Designing a nanobody against a STAS domain-containing protein

An isoleucine on a target helix offers its branched, oily side chain to the nanobody's CDR2 loop, with threonines and charged residues elsewhere in the site. The target is a STAS domain-containing protein from Nocardiaceae.

Target sequence: MTVTPHNLDDEGTTRSKAMAESTVAVAATGAIFTSVSAGTDAVLVRVHGDIDMRSAPILRDYICGRVSVGVRLVLDLTNVGFFGIAGLTVFTALDETVESAGTTWCLVEGHAVHRLLEATSVVPSVRRFTTVDSAL

Starting nanobody: QVQLVESGGGLVQPGGRLRLSCAASGFWFSILFLQWYRQSPGTERELVAAILRAADIADYGDSVKGRFTISRDNAKTTVYLEMNSLKPEDTATYYCSAGIRRREYWGRGTQVTVSS

Here is the predicted structure of the unmutated complex.
Amino acid sequence: MTVTPHNLDDEGTTRSKAMAESTVAVAATGAIFTSVSAGTDAVLVRVHGDIDMRSAPILRDYICGRVSVGVRLVLDLTNVGFFGIAGLTVFTALDETVESAGTTWCLVEGHAVHRLLEATSVVPSVRRFTTVDSAL
Amino acid sequence: QVQLVESGGGLVQPGGRLRLSCAASGFWFSILFLQWYRQSPGTERELVAAILRAADIADYGDSVKGRFTISRDNAKTTVYLEMNSLKPEDTATYYCSAGIRRREYWGRGTQVTVSS
């Protein structure tokens, strides 16, 4: 976000909070998804909790709904405590969605994601980072 | 290109069993994982089983755990869902899905109806 306050006139309305489009969704297994704008060209989606058979399809739909033309997506999974094979659908669906929108995404992995990828020898098609700051 | 064709659905009585098959044509060895979803009218699509193509690592939704088994046969390029102890709430259209590289492929579905 490049503009902040504003305070200008109308009660902040709004706008000031618009700097970040923060949306929280709670999956049935307790996972929490949020998204915020990062500057004018990226959206950061964060997940807290577990990505398993119940939450993965919900996350897949949520995150693909955050893809927009001209905006790259950073998926932060550093706060994920468990990442099972059901989570792989998030990666393949995002790949397809960003290709259709003409944009890109990248992964900030945490320990659970790292473990699953090592155990399965799956290699995501996108760049992987260990911190959000290095992905932005 | 991968095409997925489900079969094996039908009408069965409660307590019965069915075996669904999903034959894949195309790039089988590029598939990373296969899944079975189900959906009844007016409800959200539910992921019921998932398995890796290259290894026997599988997982199941809580509602089917212990009753359903997913498996695949690499020589026949087919994934299966063995469904036992079927209940009326298992009535749904069942869809096979495969994740490959940068795409997911879906079958057209096969209907399972559990009714007396």
């Amino acid at each position: 976000m490049t503009v902040t306050p504003h305070n200008l006139d109308d009660e902040g309305t709004t706008r000031s909070k618009a700097m970040a489009e923060s949306t929280v969704a709670v999956a049935a297994t307790g996972a929490i998804f949020t998204s915020v704008s990062a500057g004018t060209d990226a959206v950061l989606v964060r997940v807290h909790g577990d990505i398993d058979m119940r939450s993965a399809p919900i996350l897949r739909d949520y995150i693909c709904g955050r893809v927009s033309v001209g905006v790259r997506l950073v998926l932060d999974l550093t706060n994920v405590g468990f990442f099972g094979i059901a989570g792989l659908t998030v990666f393949t669906a995002l790949d397809e969605t960003v290709e259709s929108a003409g944009t890109t995404w990248c992964l900030v992995e945490g320990h659970a994601v790292h473990r699953l990828l090592e155990a399965t020898s799956v290699v995501p098609s996108v760049r992987r980072f260990t911190t959000v700051d290095s992905a932005l | 290109q991968v095409q997925l064709v489900e079969s094996g659905g039908g009408l069965v009585q409660p307590g019965g069993r069915l075996r669904l098959s999903c034959a894949a044509s195309g790039f089988w060895f590029s598939i990373l994982f296969l899944q079975w979803y189900r959906q009844s009218p007016g409800t959200e699509r539910e992921l019921v089983a998932a398995i890796l193509r290259a290894a026997d690592i599988a997982d199941y939704g809580d509602s089917v755990k212990g009753r359903f088994t997913i498996s695949r046969d690499n020589a026949k390029t087919t994934v299966y869902l063995e469904m036992n102890s079927l209940k009326p709430e298992d009535t749904a259209t069942y869809y096979c899905s495969a994740g490959i590289r940068r795409r997911e492929y879906w079958g057209r579905g096969t209907q399972v109806t559990v009714s007396s």

Numbering runs sequentially along each chain and follows no antibody scheme. All structures and binding effects here are computed, and only experiments could confirm them. Each variant is made from and compared with the current lead, initially the starting nanobody.

Q: Would R103A, in CDR3, make the nanobody bind any differently?

A: No, predicted binding is essentially the same, and the lead stays. Arginine and alanine both only graze target Thr92 and Glu96, so the long side chain seems to add little here.

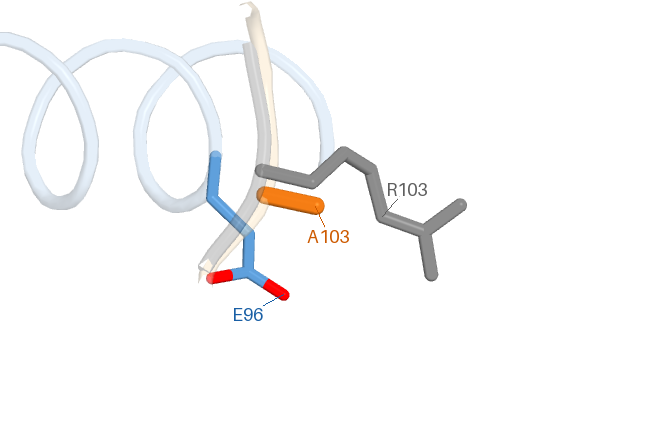
R103A beside target Glu96, with the old side chain grey, the new one orange and target residues blue. Dashes in these pictures mark polar contacts in a single prediction; the text goes by what most predictions agree on, which may be fewer bonds.

Q: Is complex formation favoured or disfavoured by L52G, in CDR2?

A: Disfavoured, in the prediction. Binder Leu52 rests against target Ile85 and Thr120, whereas glycine hardly reaches Ile85. Removing the side chain probably sacrifices useful hydrophobic packing.

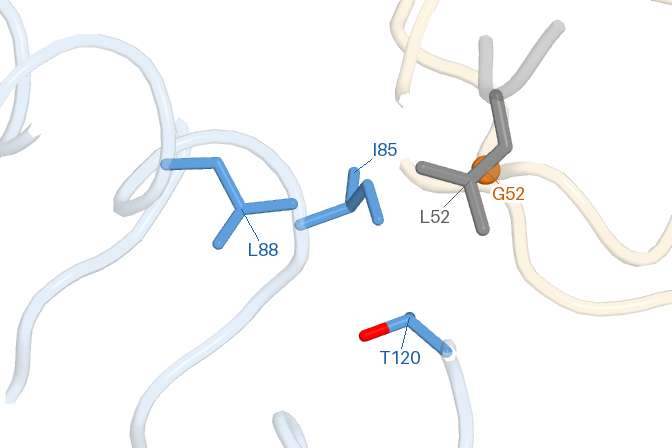
L52G with target Ile85, Leu88 and Thr120.

Q: How does a variant with A50W and R102N compare with the current lead?

A: It probably performs far worse. In the lead, CDR2's Ala50 sits against target Met53 and Ile85, and CDR3's Arg102 against target Asp95. The variant cannot be placed reliably on the target. Tryptophan may be too bulky for alanine's space, but neither change is tested alone.

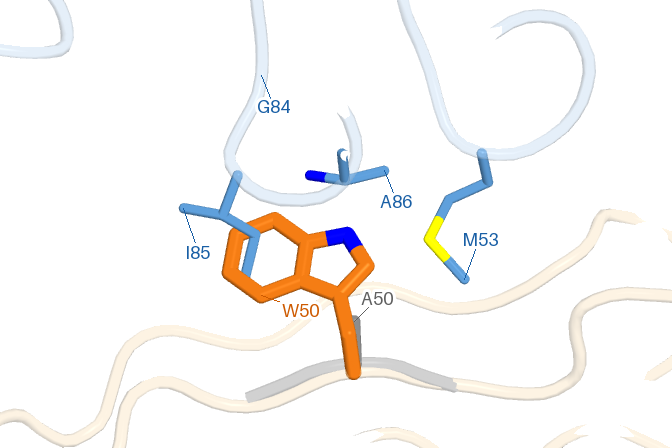
A50W laid onto the earlier pose, with target Met53, Ile85 and Ala86.

Q: Would E104K, in CDR3, alter binding?

A: Yes, binding is predicted to be far weaker, with no dependable bound arrangement. Binder Glu104 forms a salt bridge with target Arg60 and hydrogen bonds with Thr89 and Thr92. Lysine reverses the charge and is plausibly repelled by that arginine.

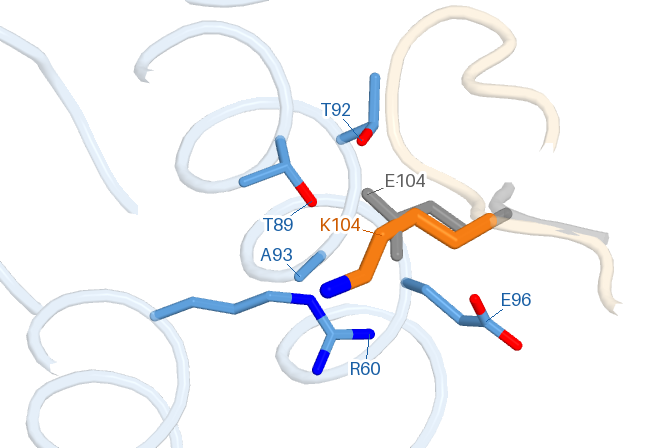
E104K laid onto the earlier pose, with target Arg60, Thr89 and Thr92.

Q: Do F33Y and D59T together favour or disfavour the complex?

A: They strongly disfavour it in the model, leaving its geometry uncertain. CDR1's Phe33 normally lies across target Leu88, Thr89 and Thr92, while CDR2's Asp59 meets target Met53. Either tyrosine's added hydroxyl or threonine's branched shape could fit poorly.

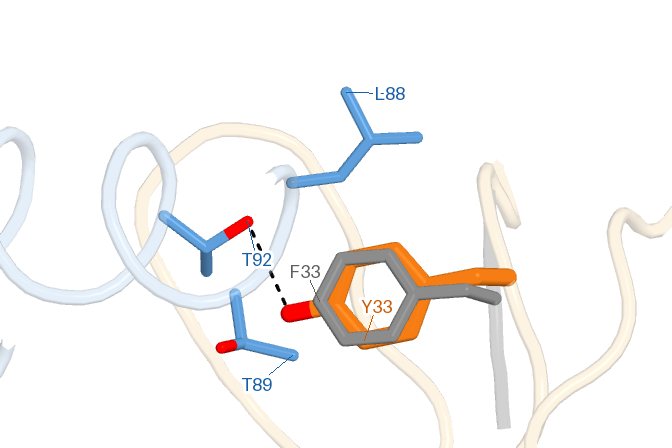
F33Y with target Leu88, Thr89 and Thr92.

Q: How does A58E, in CDR2, measure up against the current lead?

A: It probably matches the lead and is not kept. Both alanine and glutamate merely brush target Ile85, suggesting that the new charge stays clear of the packed surface.

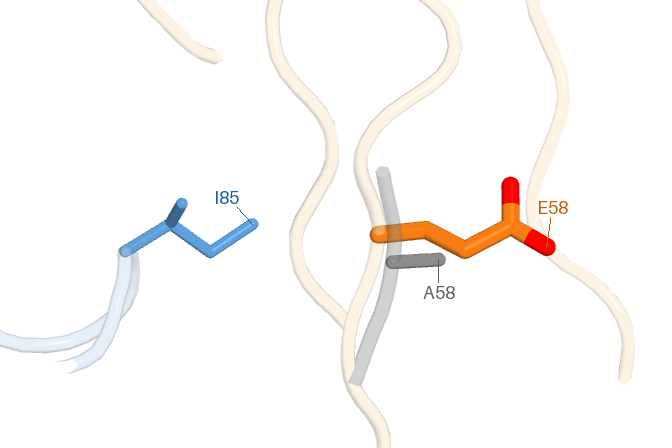
A58E near target Ile85.

Q: Would I57N with E104D make any difference to binding?

A: Yes, much weaker binding is expected, and no convincing complex emerges. Asparagine puts a polar group where binder Ile57 meets target Ile85, while aspartate shortens the acid that reaches target Arg60, Thr89 and Thr92. Either could be responsible.

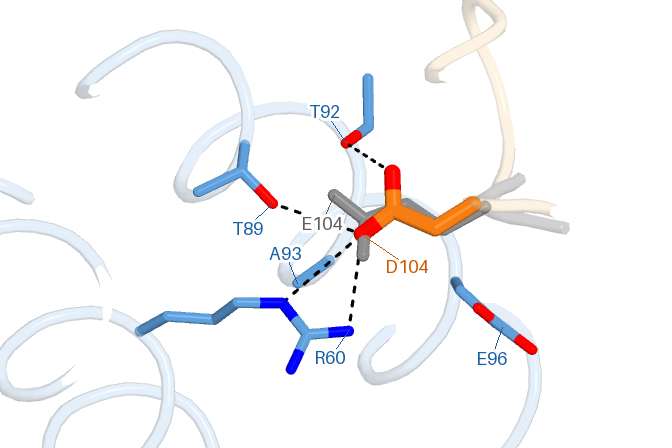
E104D with target Arg60, Thr89 and Thr92.

Q: Is association helped or hindered by I51Y and L52F, both in CDR2?

A: Greatly hindered, the prediction says, with no settled position for the nanobody. Binder Ile51 scarcely meets target Ile85, whereas binder Leu52 nestles against Ile85 and Thr120. The aromatic rings might crowd this patch or reshape the loop.

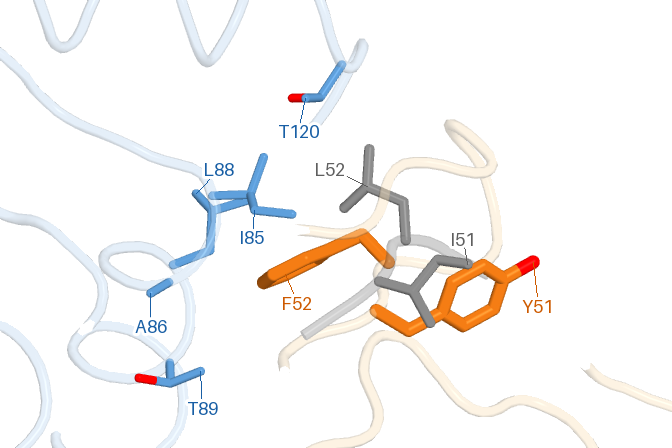
I51Y and L52F with target Ile85, Leu88 and Thr120.

Q: How does the nanobody fare with A50Y and E104H?

A: It probably falls far below the lead, and its placement is unreliable. Tyrosine adds bulk where alanine fits against target Met53 and Ile85, and histidine lacks the negative charge that pairs with target Arg60. Both may contribute.

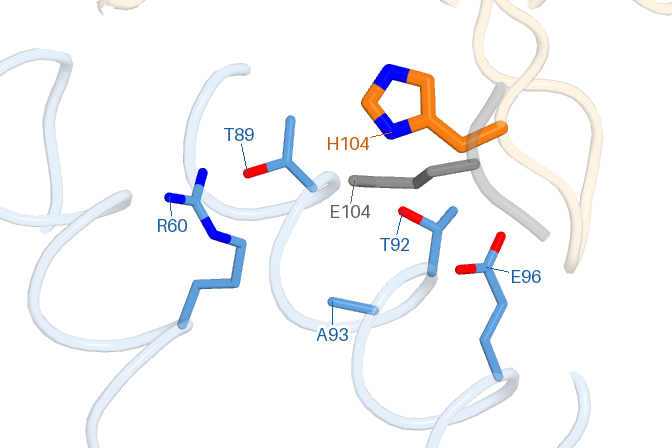
E104H with target Arg60, Thr89 and Thr92.

Q: Would R103M change how tightly the nanobody binds?

A: Yes, it is predicted to bind more weakly. Methionine settles against target Glu96, which arginine only skims. The contacts do not explain the loss, nor does charge removal alone, since alanine is tolerated here.

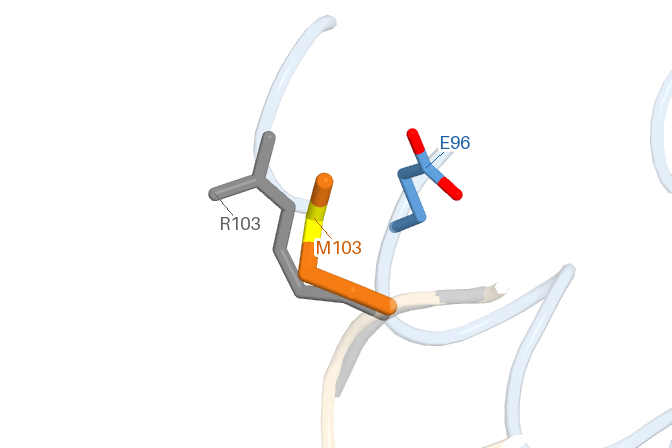
R103M beside target Glu96.

Q: Is complex formation favoured or disfavoured by L32I with R102W?

A: Favoured, by the computed estimate, and this variant becomes the current lead. In CDR1, Leu32 has no steady partner, but Ile32 reaches target Val122. Binder Trp102 trades arginine's packing against target Asp95 for glancing contact with Thr92, Asp95, Glu96 and Glu99, and binder Arg101 now meets target Ser125. The hydrophobic contact with valine may help, though neither change can be credited alone.

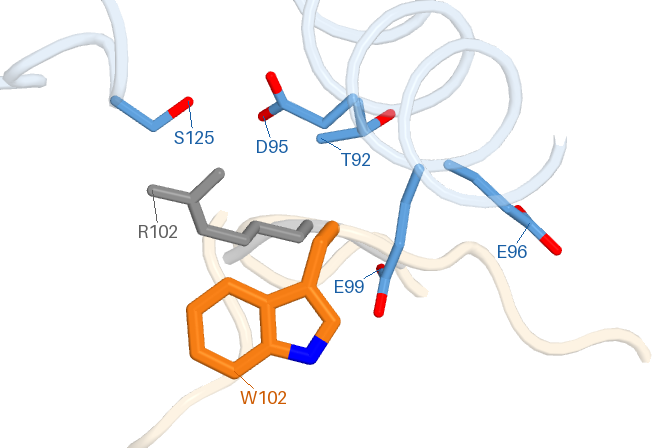
R102W with target Thr92, Asp95, Glu96 and Glu99.

Q: How do F29N and E104L affect the design?

A: It probably underperforms the lead. CDR1's position 29 has no stable target contact before or after. Binder Leu104 leans on target Thr92 but gives up glutamate's salt bridge and hydrogen bonds. Packing also shifts elsewhere, with framework Leu47 exchanging target Pro57 for Ala86. The cost could lie in the lost polar bonds or an indirect effect on CDR1.

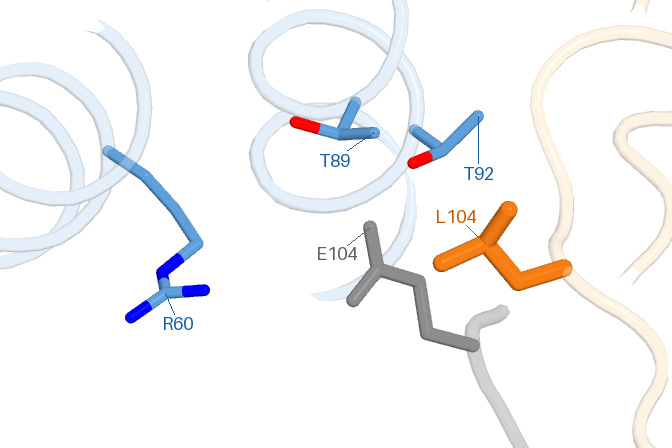
E104L with target Arg60, Thr89 and Thr92.

Q: Would R101G and W102T, both in CDR3, alter binding?

A: Yes, modelled binding is far weaker, without a trustworthy bound structure. Glycine removes the arginine side chain lying against target Ser125, and threonine replaces a tryptophan that makes only light contact. Lost packing or a looser loop could account for this.

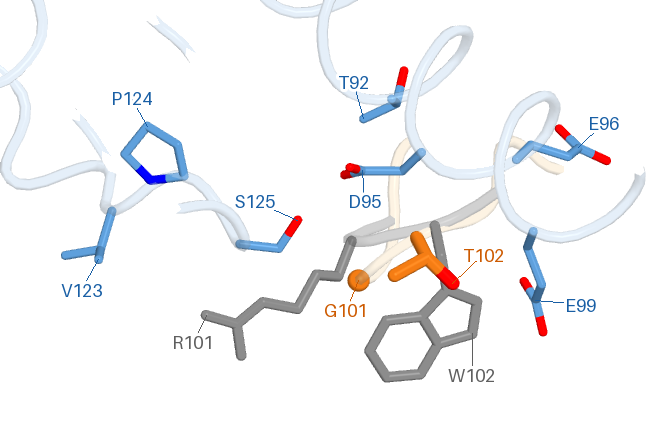
R101G and W102T with target Asp95, Glu99 and Ser125.

Q: Does D59S favour or disfavour the complex?

A: It is predicted to disfavour it heavily, and no clear binding geometry remains. In the current lead, binder Asp59 touches target Met53 and Ile85. Its shape or charge seems important, although these contacts do not explain so large a loss.

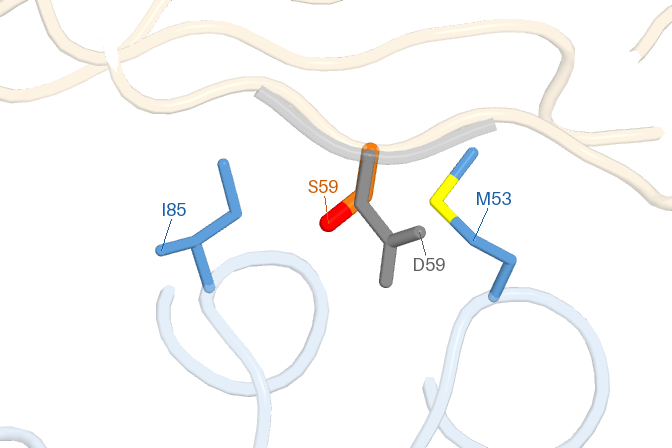
D59S with target Met53 and Ile85.

Q: How does F33I with E104Y compare with the current lead?

A: It probably does worse. Binder Ile33 keeps target Thr89 and gains Ile85, but loses phenylalanine's contacts with Leu88 and Thr92. Binder Tyr104 lies along target Thr89, Thr92 and Ala93, hydrogen bonding to Thr92 and the Thr89 backbone. Target Arg60 loses its salt bridge but gains a hydrogen bond from framework Tyr37. The gains apparently fail to cover the losses.

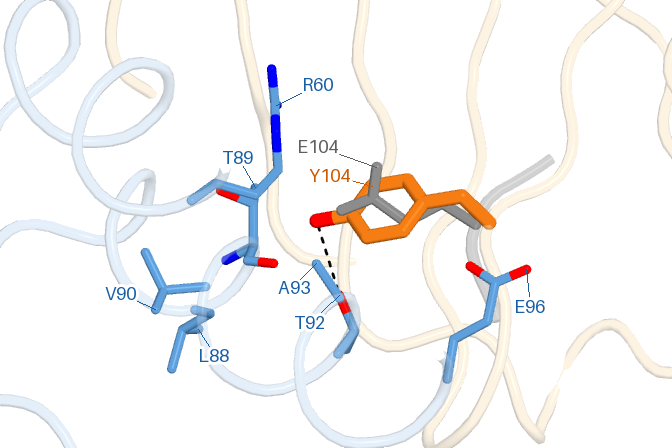
E104Y with target Arg60, Thr89, Thr92 and Ala93.

Q: Would W102T with E104L leave the nanobody binding any differently?

A: Yes, stronger binding is predicted, and both changes are carried forward. Binder Thr102 sits against target Asp95, which tryptophan only grazes, and binder Leu104 swaps glutamate's polar bonds for packing against target Thr92 and Ala93. Binder Tyr37 now hydrogen bonds to target Arg60, and binder Arg103 forms a salt bridge with target Glu99. Each change also appears in a losing pair, so the accompanying change seems to matter.

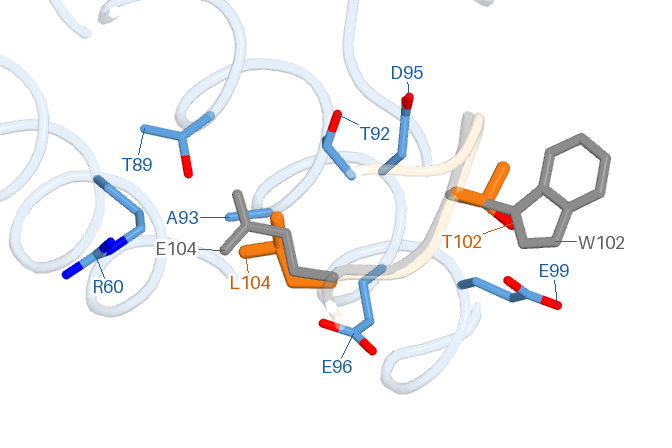
W102T and E104L with target Arg60, Thr92, Ala93 and Asp95.

Q: Is association helped or hindered by F33Y with L52D?

A: Severely hindered in the model, which finds no reliable fit. Aspartate brings a charge to where leucine covers target Ile85 and Thr120, and tyrosine adds a hydroxyl near target Leu88, Thr89 and Thr92. Burying either polar group could be costly.

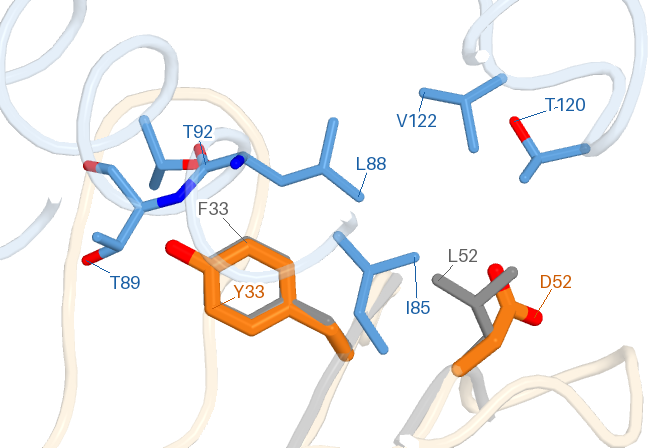
F33Y and L52D laid onto the earlier pose, with target Ile85, Leu88, Thr92 and Thr120.

Q: How does I100G, in CDR3, compare with the current lead?

A: It probably outperforms the lead by a wide margin and takes its place. Binder Ile100 hardly touches target Thr92, whereas Gly100 makes a backbone hydrogen bond to it. Shedding the branched side chain may let the loop bend or approach more closely.

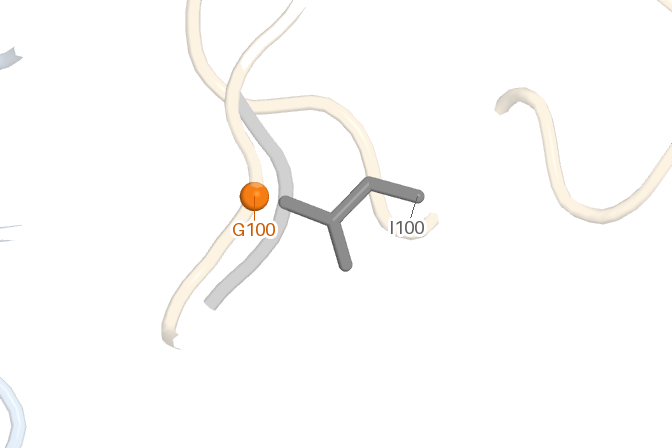
I100G, with no target residue near enough to be drawn.

The best design overall carries L32I, I100G, R102T and E104L relative to the start. It is predicted to bind far better, and its interface is modelled with confidence.

Final sequence: QVQLVESGGGLVQPGGRLRLSCAASGFWFSIIFLQWYRQSPGTERELVAAILRAADIADYGDSVKGRFTISRDNAKTTVYLEMNSLKPEDTATYYCSAGGRTRLYWGRGTQVTVSS

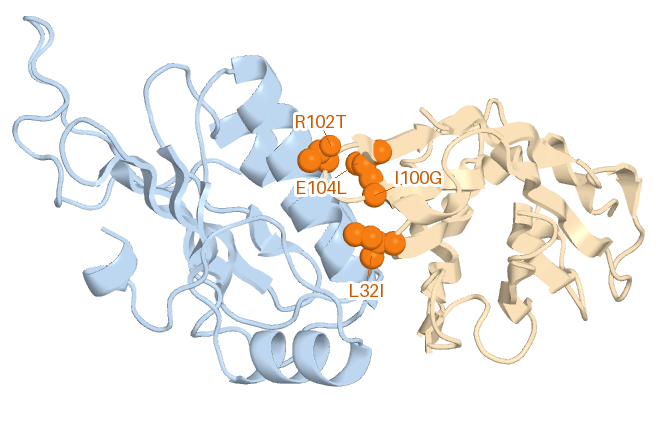
The whole final complex, with the target pale blue, the binder pale orange and side chains that differ from the start as orange spheres.

For this target, the predictions favour close packing over its Met53, Ile85, Leu88 and Thr120. The binder supplies a small Ala50, an aliphatic Leu52, an aromatic Phe33 and an Asp59 that serine does not replace, though only positions 52 and 59 among these are tested singly. Around them, binder Ile32 meets target Val122, framework Leu47 and Tyr37 cover target Pro57, and that tyrosine also bonds to target Arg60.

In CDR3, the predictions favour Gly100 for its backbone bond to target Thr92, and a compact Thr102 paired with a hydrophobic Leu104, while binder Arg101 and Arg103 reach target Ser125 and Glu99. They argue against lysine at binder position 104, glycine at 52 and methionine at 103. On the less certain evidence of paired changes, they also discourage large rings at 50 to 52, an acid at 52, glycine at 101 and replacing Phe33.